# Substitutions in a nanobody designed against arsenate reductase

The target was an arsenate reductase of the glutaredoxin family from Bacteroidota, and the sequence used may represent one domain of the protein. The site spanned a strand and its adjoining loop, nearby helical surfaces and the amino terminus, mixing acidic side chains with hydrophobic ones.

Target sequence: MTTIYHNPRCSKSREALQILEAHNEAVEIIHYLDTPPTVEELQSLLTLLHKKPKDIVRKNETLWKEKYRDKKLSGKRLLKILAKNPQLIERPIVIKKDKAIVARPPESVKEIL

Starting nanobody (VHH) sequence: QVQLQESGGGLVQAGGSLRLSCAASGTTDNIFRMGWYRQAPGKEREFVAAILRVGLKMYADSVKGRFTISRDNAKNTVYLQMNSLKPEDTAVYYCAVERGSYYSGTSTTYWGQGTQVTVSS

Predicted structure:
């Protein structure tokens, strides 16, 4: 069982899904733009990823550049911003068992298979 | 349509335990997130715990170490074991279940009717 935080409009997210399907993974898709992760879900993801909140921010998003880029944000405050603005979350995030990865490049999903 | 059946609430003394259950029926394919929220009188509904189908568990800071979430994927049932209960855990507890489509960008959240948990001093 493999879970992907997926954006079907993102080529890297689609490529990661195709790789999972080619490896015959039983894939569960989370459309995180529709049903955003909570702050607590993001905390659990970051623990598995061994990353800090800022490491999973999409810094090219207009919202980030205009409103948050130049602000001092605590990790907790940043997680609340990401939960309220899921377009700011880097994708795709892939989970298998107790491992997770941000699949950029998409081929890196193979590292947790 | 997903239907939710909650059980296990009630009255308990501080330090006691309760186990909540929530069974999902109906269209239950692709239930990817199951969990619990709670709402005390005069307060906003707050997150308690959730679990993904893959087994990733999430807890609010206020319940970590006291509450344990689990799910039976074959039965589409989520459980919340609540130990070392405190008066501040008193609330209506709501089951929340999220279901999605494989390739579509559409997901839906379903809510239970709520079950009362009361912890007396």
């Amino acid at each position: 069982m493999t879970t992907i935080y997926h954006n079907p409009r993102c080529s890297k997210s689609r490529e990661a899904l195709q790789i999972l399907e080619a490896h015959n993974e039983a894939v569960e898709i989370i459309h995180y733009l529709d049903t955003p992760p909570t702050v607590e879900e993001l905390q659990s993801l970051l623990t598995l990823l061994h990353k800090k909140p800022k490491d999973i921010v999409r810094k090219n998003e207009t919202l980030w550049k205009e409103k948050y880029r130049d602000k001092k944000l605590s990790g907790k405050r940043l997680l609340k911003i990401l939960a309220k603005n899921p377009q700011l979350i880097e994708r795709p995030i892939v989970i298998k068992k107790d491992k997770a990865i941000v699949a950029r490049p998409p081929e890196s999903v193979k590292e947790i298979l | 349509q997903v239907q939710l059946q909650e059980s296990g609430g009630g009255l308990v003394q501080a330090g006691g335990s309760l186990r909540l259950s929530c069974a999902a029926s109906g269209t239950t394919d692709n239930i990817f997130r199951m969990g619990w929220y709670r709402q005390a009188p005069g307060k906003e509904r707050e997150f308690v715990a959730a679990i993904l189908r893959v087994g990733l568990k999430m807890y609010a800071d206020s319940v970590k170490g006291r509450f344990t979430i689990s799910r039976d994927n074959a039965k589409n049932t989520v459980y919340l074991q609540m130990n070392s209960l405190k008066p501040e855990d008193t609330a209506v507890y709501y089951c929340a279940v999220e279901r999605g489509s494989y390739y579509s960008g559409t997901s839906t959240t379903y809510w239970g009717q709520g079950t009362q948990v009361t912890v007396s001093s």

All structures and binding outcomes described here came from computation, not experiment. Residues are numbered sequentially along each chain, rather than by an antibody convention, and CDR1 to CDR3 denote the nanobody's variable loops. Each mutant was made from the best design so far and compared with it.

## The CDR3 loop

The first substitution, Y102R, replaced a CDR3 tyrosine that hydrogen-bonded to target E21 and lay against target V27 and I29. Predicted affinity was higher. The arginine kept the contact with I29 and formed a salt bridge with E21, suggesting that a positive charge suited this acidic neighbor better than a neutral hydroxyl. Y102R was carried forward.

E98F replaced a CDR3 glutamate that rested against target T35. The mutant came out ahead in the prediction. The phenylalanine had no persistent contact with the target, although binder S107 gained a hydrogen bond to T35. The benefit may have come from removing a negative charge near an acidic surface or from repositioning the loop. The best design so far became E98F/Y102R.

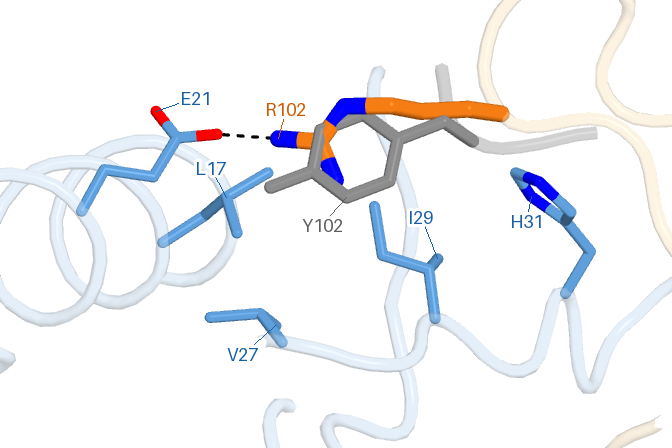
Y102R is shown with target L17, E21, V27, I29 and H31, with the old side chain in gray, the new one in orange and target residues in blue. Dashes in these pictures mark polar contacts in a single prediction; some don't hold up in repeat predictions, and the text doesn't count them.



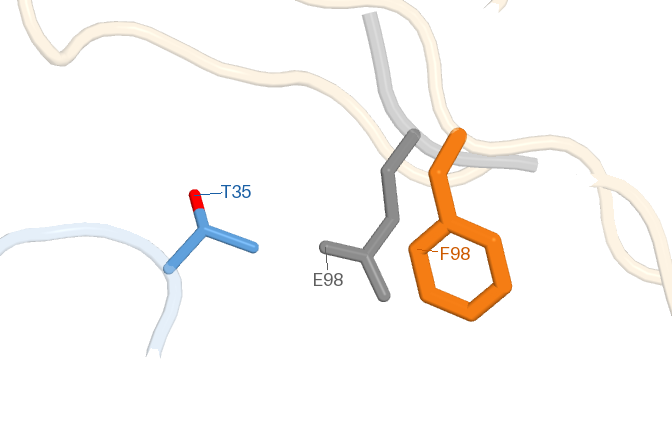
E98F is shown beside target T35.

## CDR2 and CDR3 along the strands and helices

In CDR2, V54T altered a valine nestled against target M1, T3 and I95. Predicted binding was greatly reduced, and the complex could not be modelled with confidence. Threonine is nearly the same size as valine, so the likely problem was a polar hydroxyl in a largely nonpolar contact.

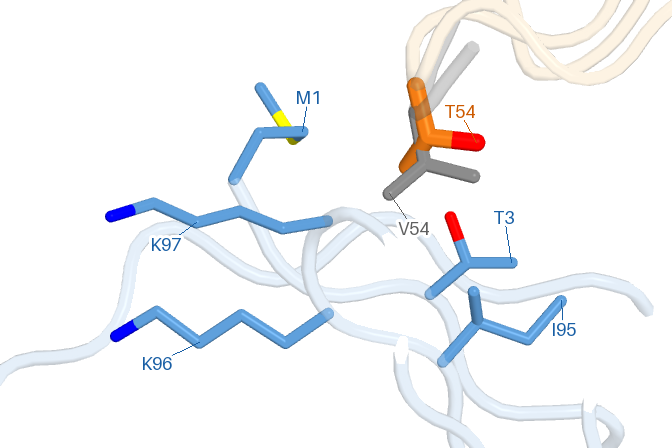
V54T is shown with target M1, T3, I95, K96 and K97.

Y103R changed a CDR3 tyrosine that only grazed target H31. The result was a large predicted loss. The arginine found no lasting partner on the target, and so small a change in contacts did not explain the outcome.

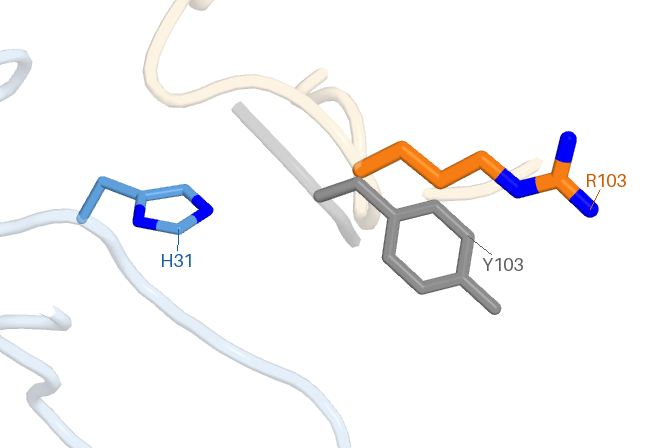
Y103R is shown beside target H31.

K57N replaced a CDR2 lysine whose backbone hydrogen-bonded to target S44. This mutant came out far behind in the prediction. Asparagine preserved that bond, but binder R102 lost its backbone hydrogen bond to target H31, while binder S107 gained one to target D34. An indirect shift in CDR3, or the loss of positive charge near an acidic site, may have been responsible.

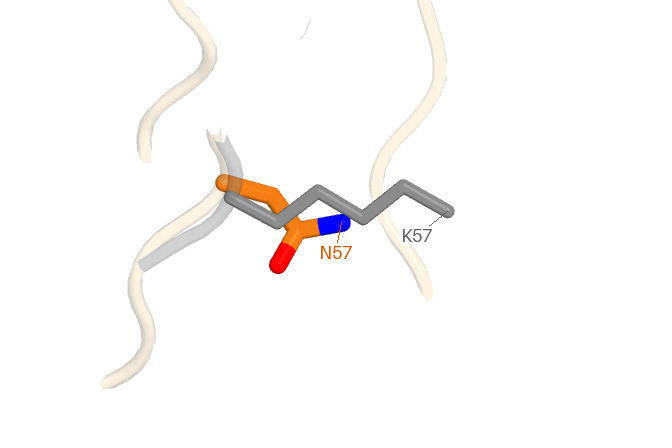
The K57N substitution is shown in close-up.

R53L exchanged a CDR2 arginine that lay against target M1 and E28 and formed a salt bridge with the latter. Predicted affinity was much lower. Leucine still touched both residues but could not pair with the carboxylate, which suggested that the charge mattered beyond simple packing.

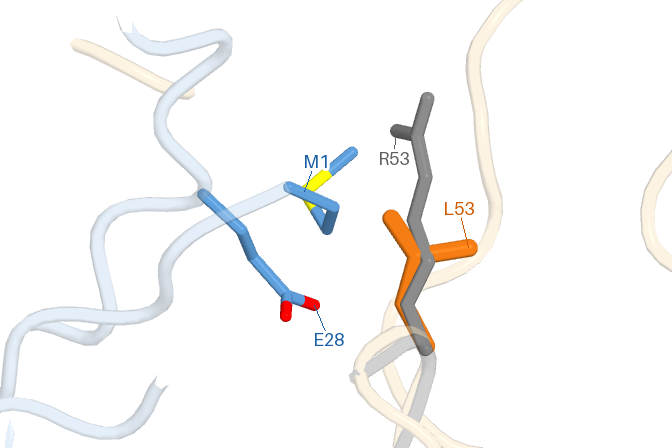
R53L is shown with target M1 and E28.

R102S returned to CDR3. In the best design so far, the arginine paired with target E21, lay against I29, hydrogen-bonded to the backbone of V27 and used its own backbone to bond with target H31. The substitution was computed to be strongly unfavorable. Serine maintained none of these contacts, probably because it was too short and lacked the charge to hold the loop near E21.

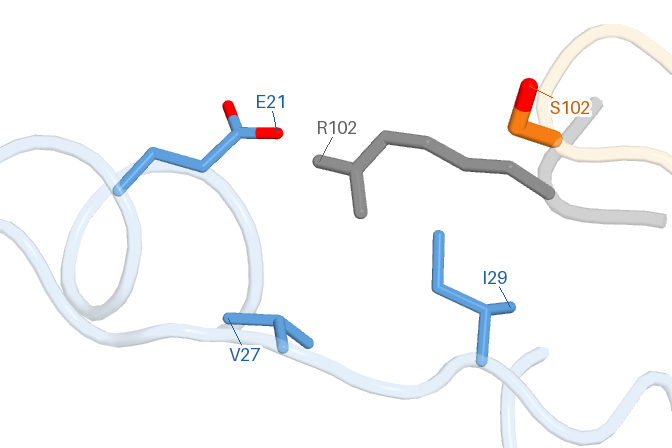
R102S is shown with target E21, V27 and I29.

M58F replaced a CDR2 methionine lying against E40 and E41 on a target helix. Predicted binding was reduced. Phenylalanine touched the same residues, but binder R102 and S104 lost their backbone hydrogen bonds to target H31, while binder S107 gained one to target D34. The rigid ring may have seated the nanobody differently from the flexible methionine.

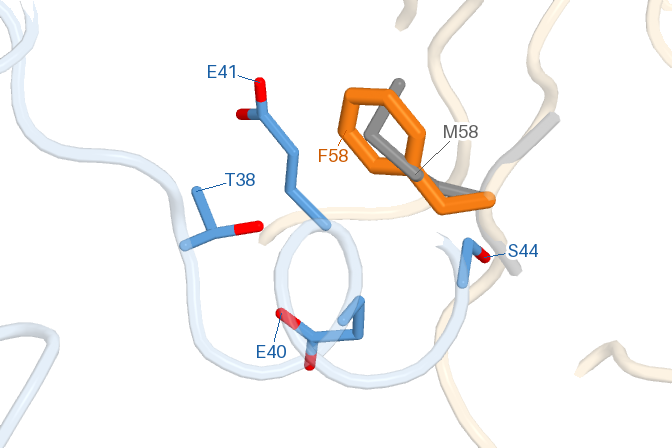
M58F is shown with target T38, E40, E41 and S44.

R102G removed the CDR3 side chain that reached target E21, V27 and I29. A large predicted loss followed. Glycine kept the backbone hydrogen bond to target H31, but binder S101 and S104 lost theirs. Binder Y103 now touched target L17 and I29 and hydrogen-bonded to E21, a rearrangement that apparently could not make up for the arginine.

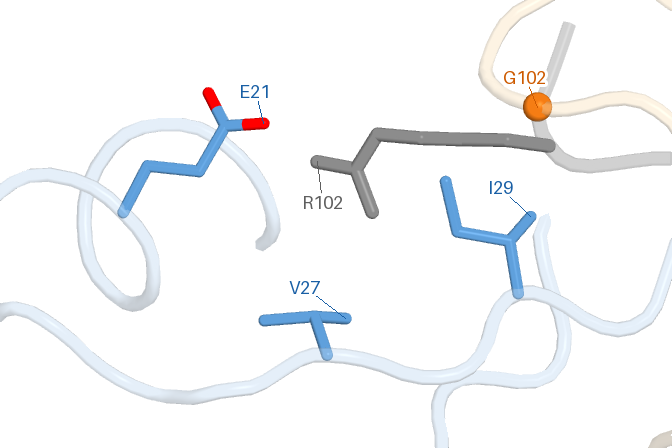
R102G is shown with target E21, V27 and I29.

## CDR1 and CDR2 at the central loop and helix

In CDR1, F32N replaced a phenylalanine that sat against target E28, I30 and T35. Predicted affinity was far lower. Asparagine still touched E28 and I30 and hydrogen-bonded to the backbone of target I29, but no longer reached T35. Binder R33 and F98 picked up contacts with T35, while binder S107 and R102 lost hydrogen bonds to target T35 and H31, respectively. The new contacts seemed a poor exchange for the broad nonpolar face of the ring.

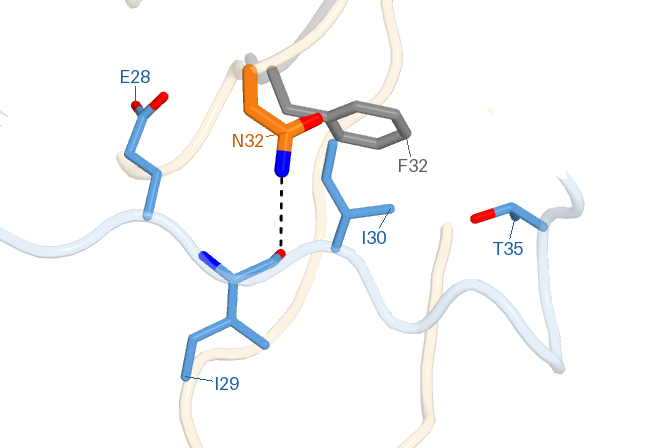
F32N is shown with target E28, I29, I30 and T35.

Y59F removed the hydroxyl from a CDR2 tyrosine that made only a glancing contact with target E40. The mutant came out behind in the prediction. Phenylalanine brushed E40 in the same way, so the contacts offered no explanation.

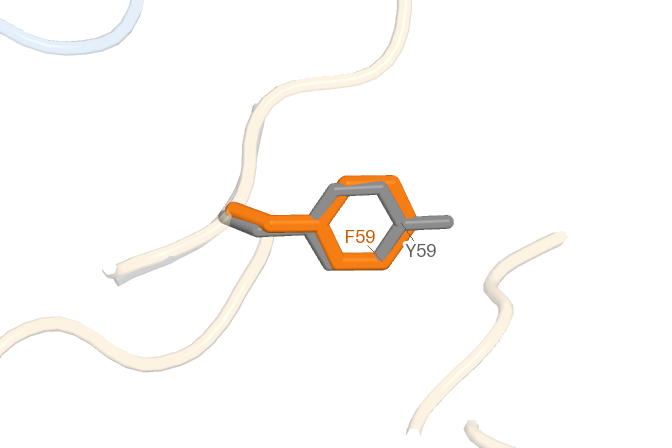
The Y59F substitution is shown in close-up.

L56F enlarged a CDR2 leucine that lay against S44, L45 and L48 on the target helix. It was computed to be highly unfavorable. The ring kept those contacts and also reached target I95, but binder V54 lost I95, binder K57 lost its bond to S44, and binder M58 lost target E40. The extra bulk probably displaced the neighboring parts of CDR2.

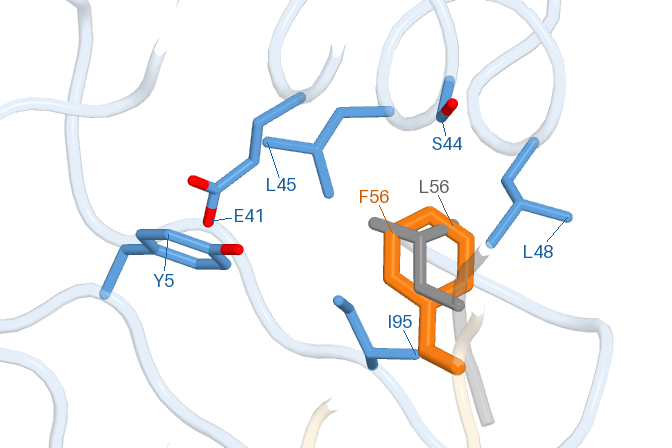
L56F is shown with target Y5, E41, S44, L45, L48 and I95.

R33H changed a CDR1 arginine that formed a salt bridge with target E41. Predicted binding was sharply reduced, and no reliable binding arrangement emerged. Histidine is shorter and mostly uncharged at neutral pH, so it was unlikely to reproduce the attraction to this acidic helix.

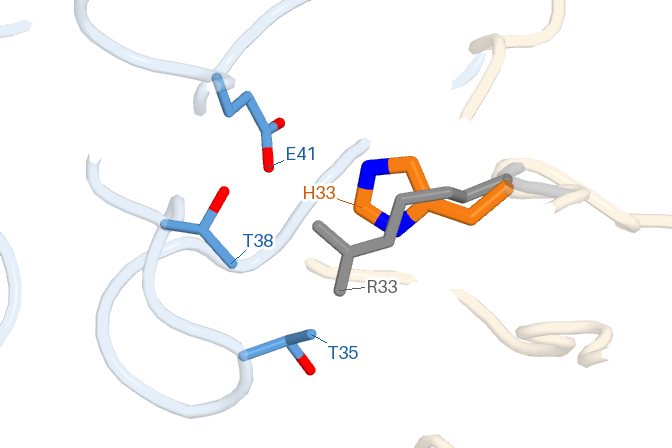
R33H, laid onto the earlier design's pose, is shown with target T35, T38 and E41.

## CDR3 beside target H31 and T35

S101V replaced a CDR3 serine whose backbone hydrogen-bonded to target H31. Predicted affinity was lower. Valine only skimmed H31, while binder Y103 gained a hydrogen bond to target E21 and a contact with I29. The branched side chain may have favored a loop shape less suited to the backbone bond.

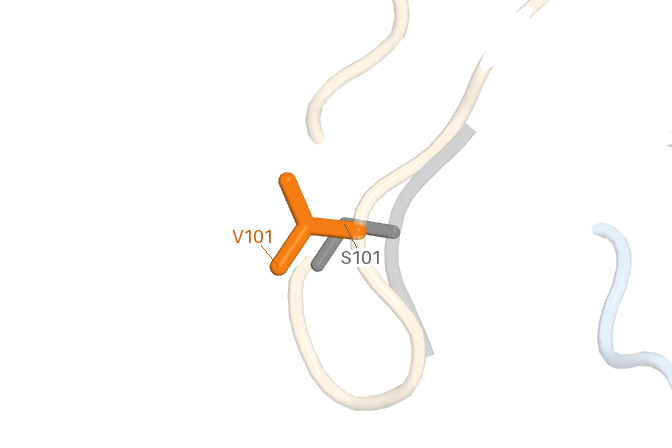
The S101V substitution is shown in close-up.

Y103N put a small amide in place of the CDR3 tyrosine that lightly touched target H31. This gave a predicted loss. Asparagine made no sustained target contact, and binder S104 lost its backbone hydrogen bond to H31. Together with Y103R, the result suggested that the tyrosine helped to shape the loop.

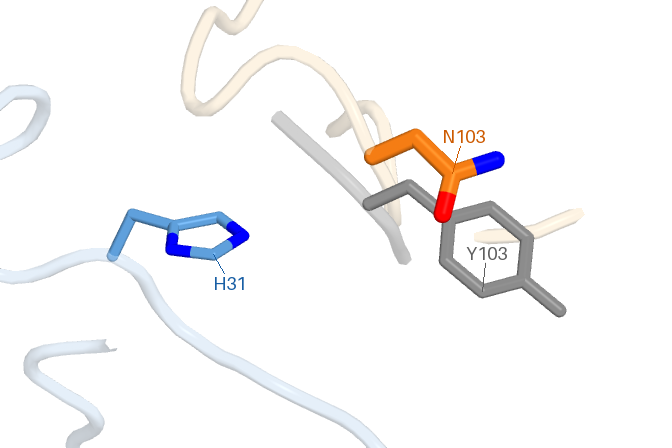
Y103N is shown beside target H31.

F98L replaced the CDR3 phenylalanine introduced earlier, which had no persistent target contact. Predicted binding was improved. Leucine settled against target T35, although binder L52 lost its contact with target I30. Leucine may have combined the advantages of its predecessors, touching T35 as glutamate had while remaining uncharged like phenylalanine. F98L was carried forward alongside Y102R.

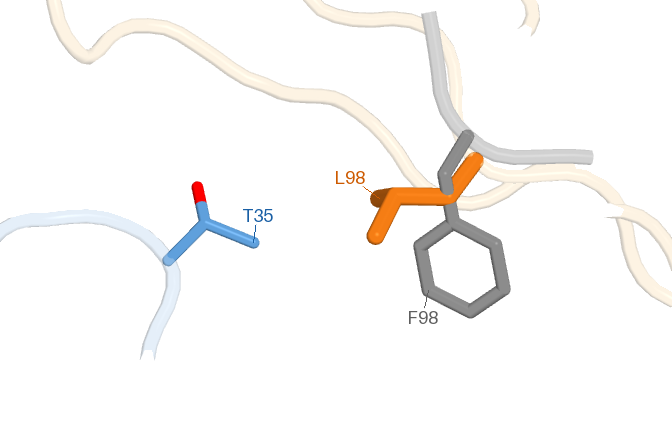
F98L is shown beside target T35.

## CDR2 against the helix

L56A shortened the CDR2 leucine that contacted target S44, L45 and L48. The mutant came out far behind in the prediction and could not be placed reliably on the target. Alanine probably left the hydrophobic contact unfilled, whereas phenylalanine had crowded it.

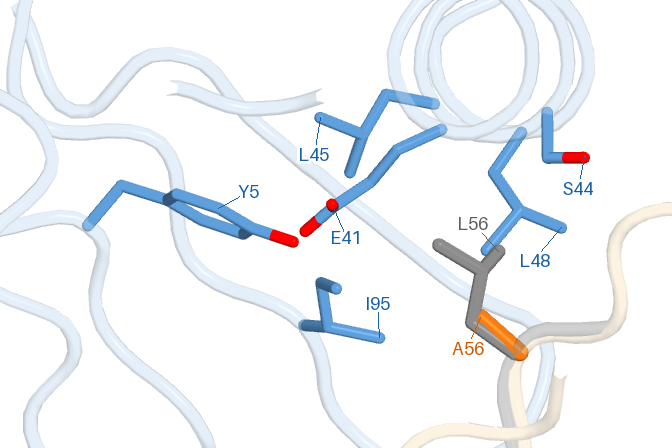
L56A, laid onto the earlier design's pose, is shown with target Y5, E41, S44, L45, L48 and I95.

## The whole interface

The best design overall was E98L/Y102R, whose predicted affinity was much higher than that of the starting nanobody. Its interface was modelled with confidence.

Final sequence: QVQLQESGGGLVQAGGSLRLSCAASGTTDNIFRMGWYRQAPGKEREFVAAILRVGLKMYADSVKGRFTISRDNAKNTVYLQMNSLKPEDTAVYYCAVLRGSRYSGTSTTYWGQGTQVTVSS

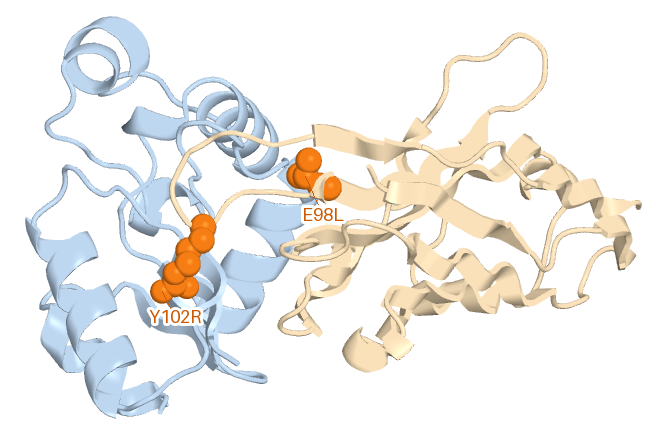
The final complex is shown with the target in pale blue, the binder in pale orange and the side chains that differ from the start as orange spheres.

The predictions favored long, positively charged side chains opposite the target's glutamates, with binder R102 at E21 and binder R53 at E28. They also preferred binder R33 to histidine, although its salt bridge with target E41 was absent from the final model. At binder position 98, beside target T35, leucine was preferred to both an acid and an aromatic ring.

For nonpolar contacts, the predictions favored a close fit: aromatic F32 against target I30 and T35, compact V54 against target M1, T3 and I95, medium-sized L56 against target L45 and L48, and flexible M58 along target E40 and E41. Backbone hydrogen bonds tied binder S101, R102 and S104 to target H31, and binder K57 to target S44. In the framework, F47 touched target E40 and D61 paired with target K76, though neither position was varied.

The predictions argued against removing positive charges, making binder positions 32 or 54 polar, and enlarging or shrinking position 56. They also favored keeping K57, Y59, S101 and Y103, whose side chains seemed to matter despite little direct contact with the target.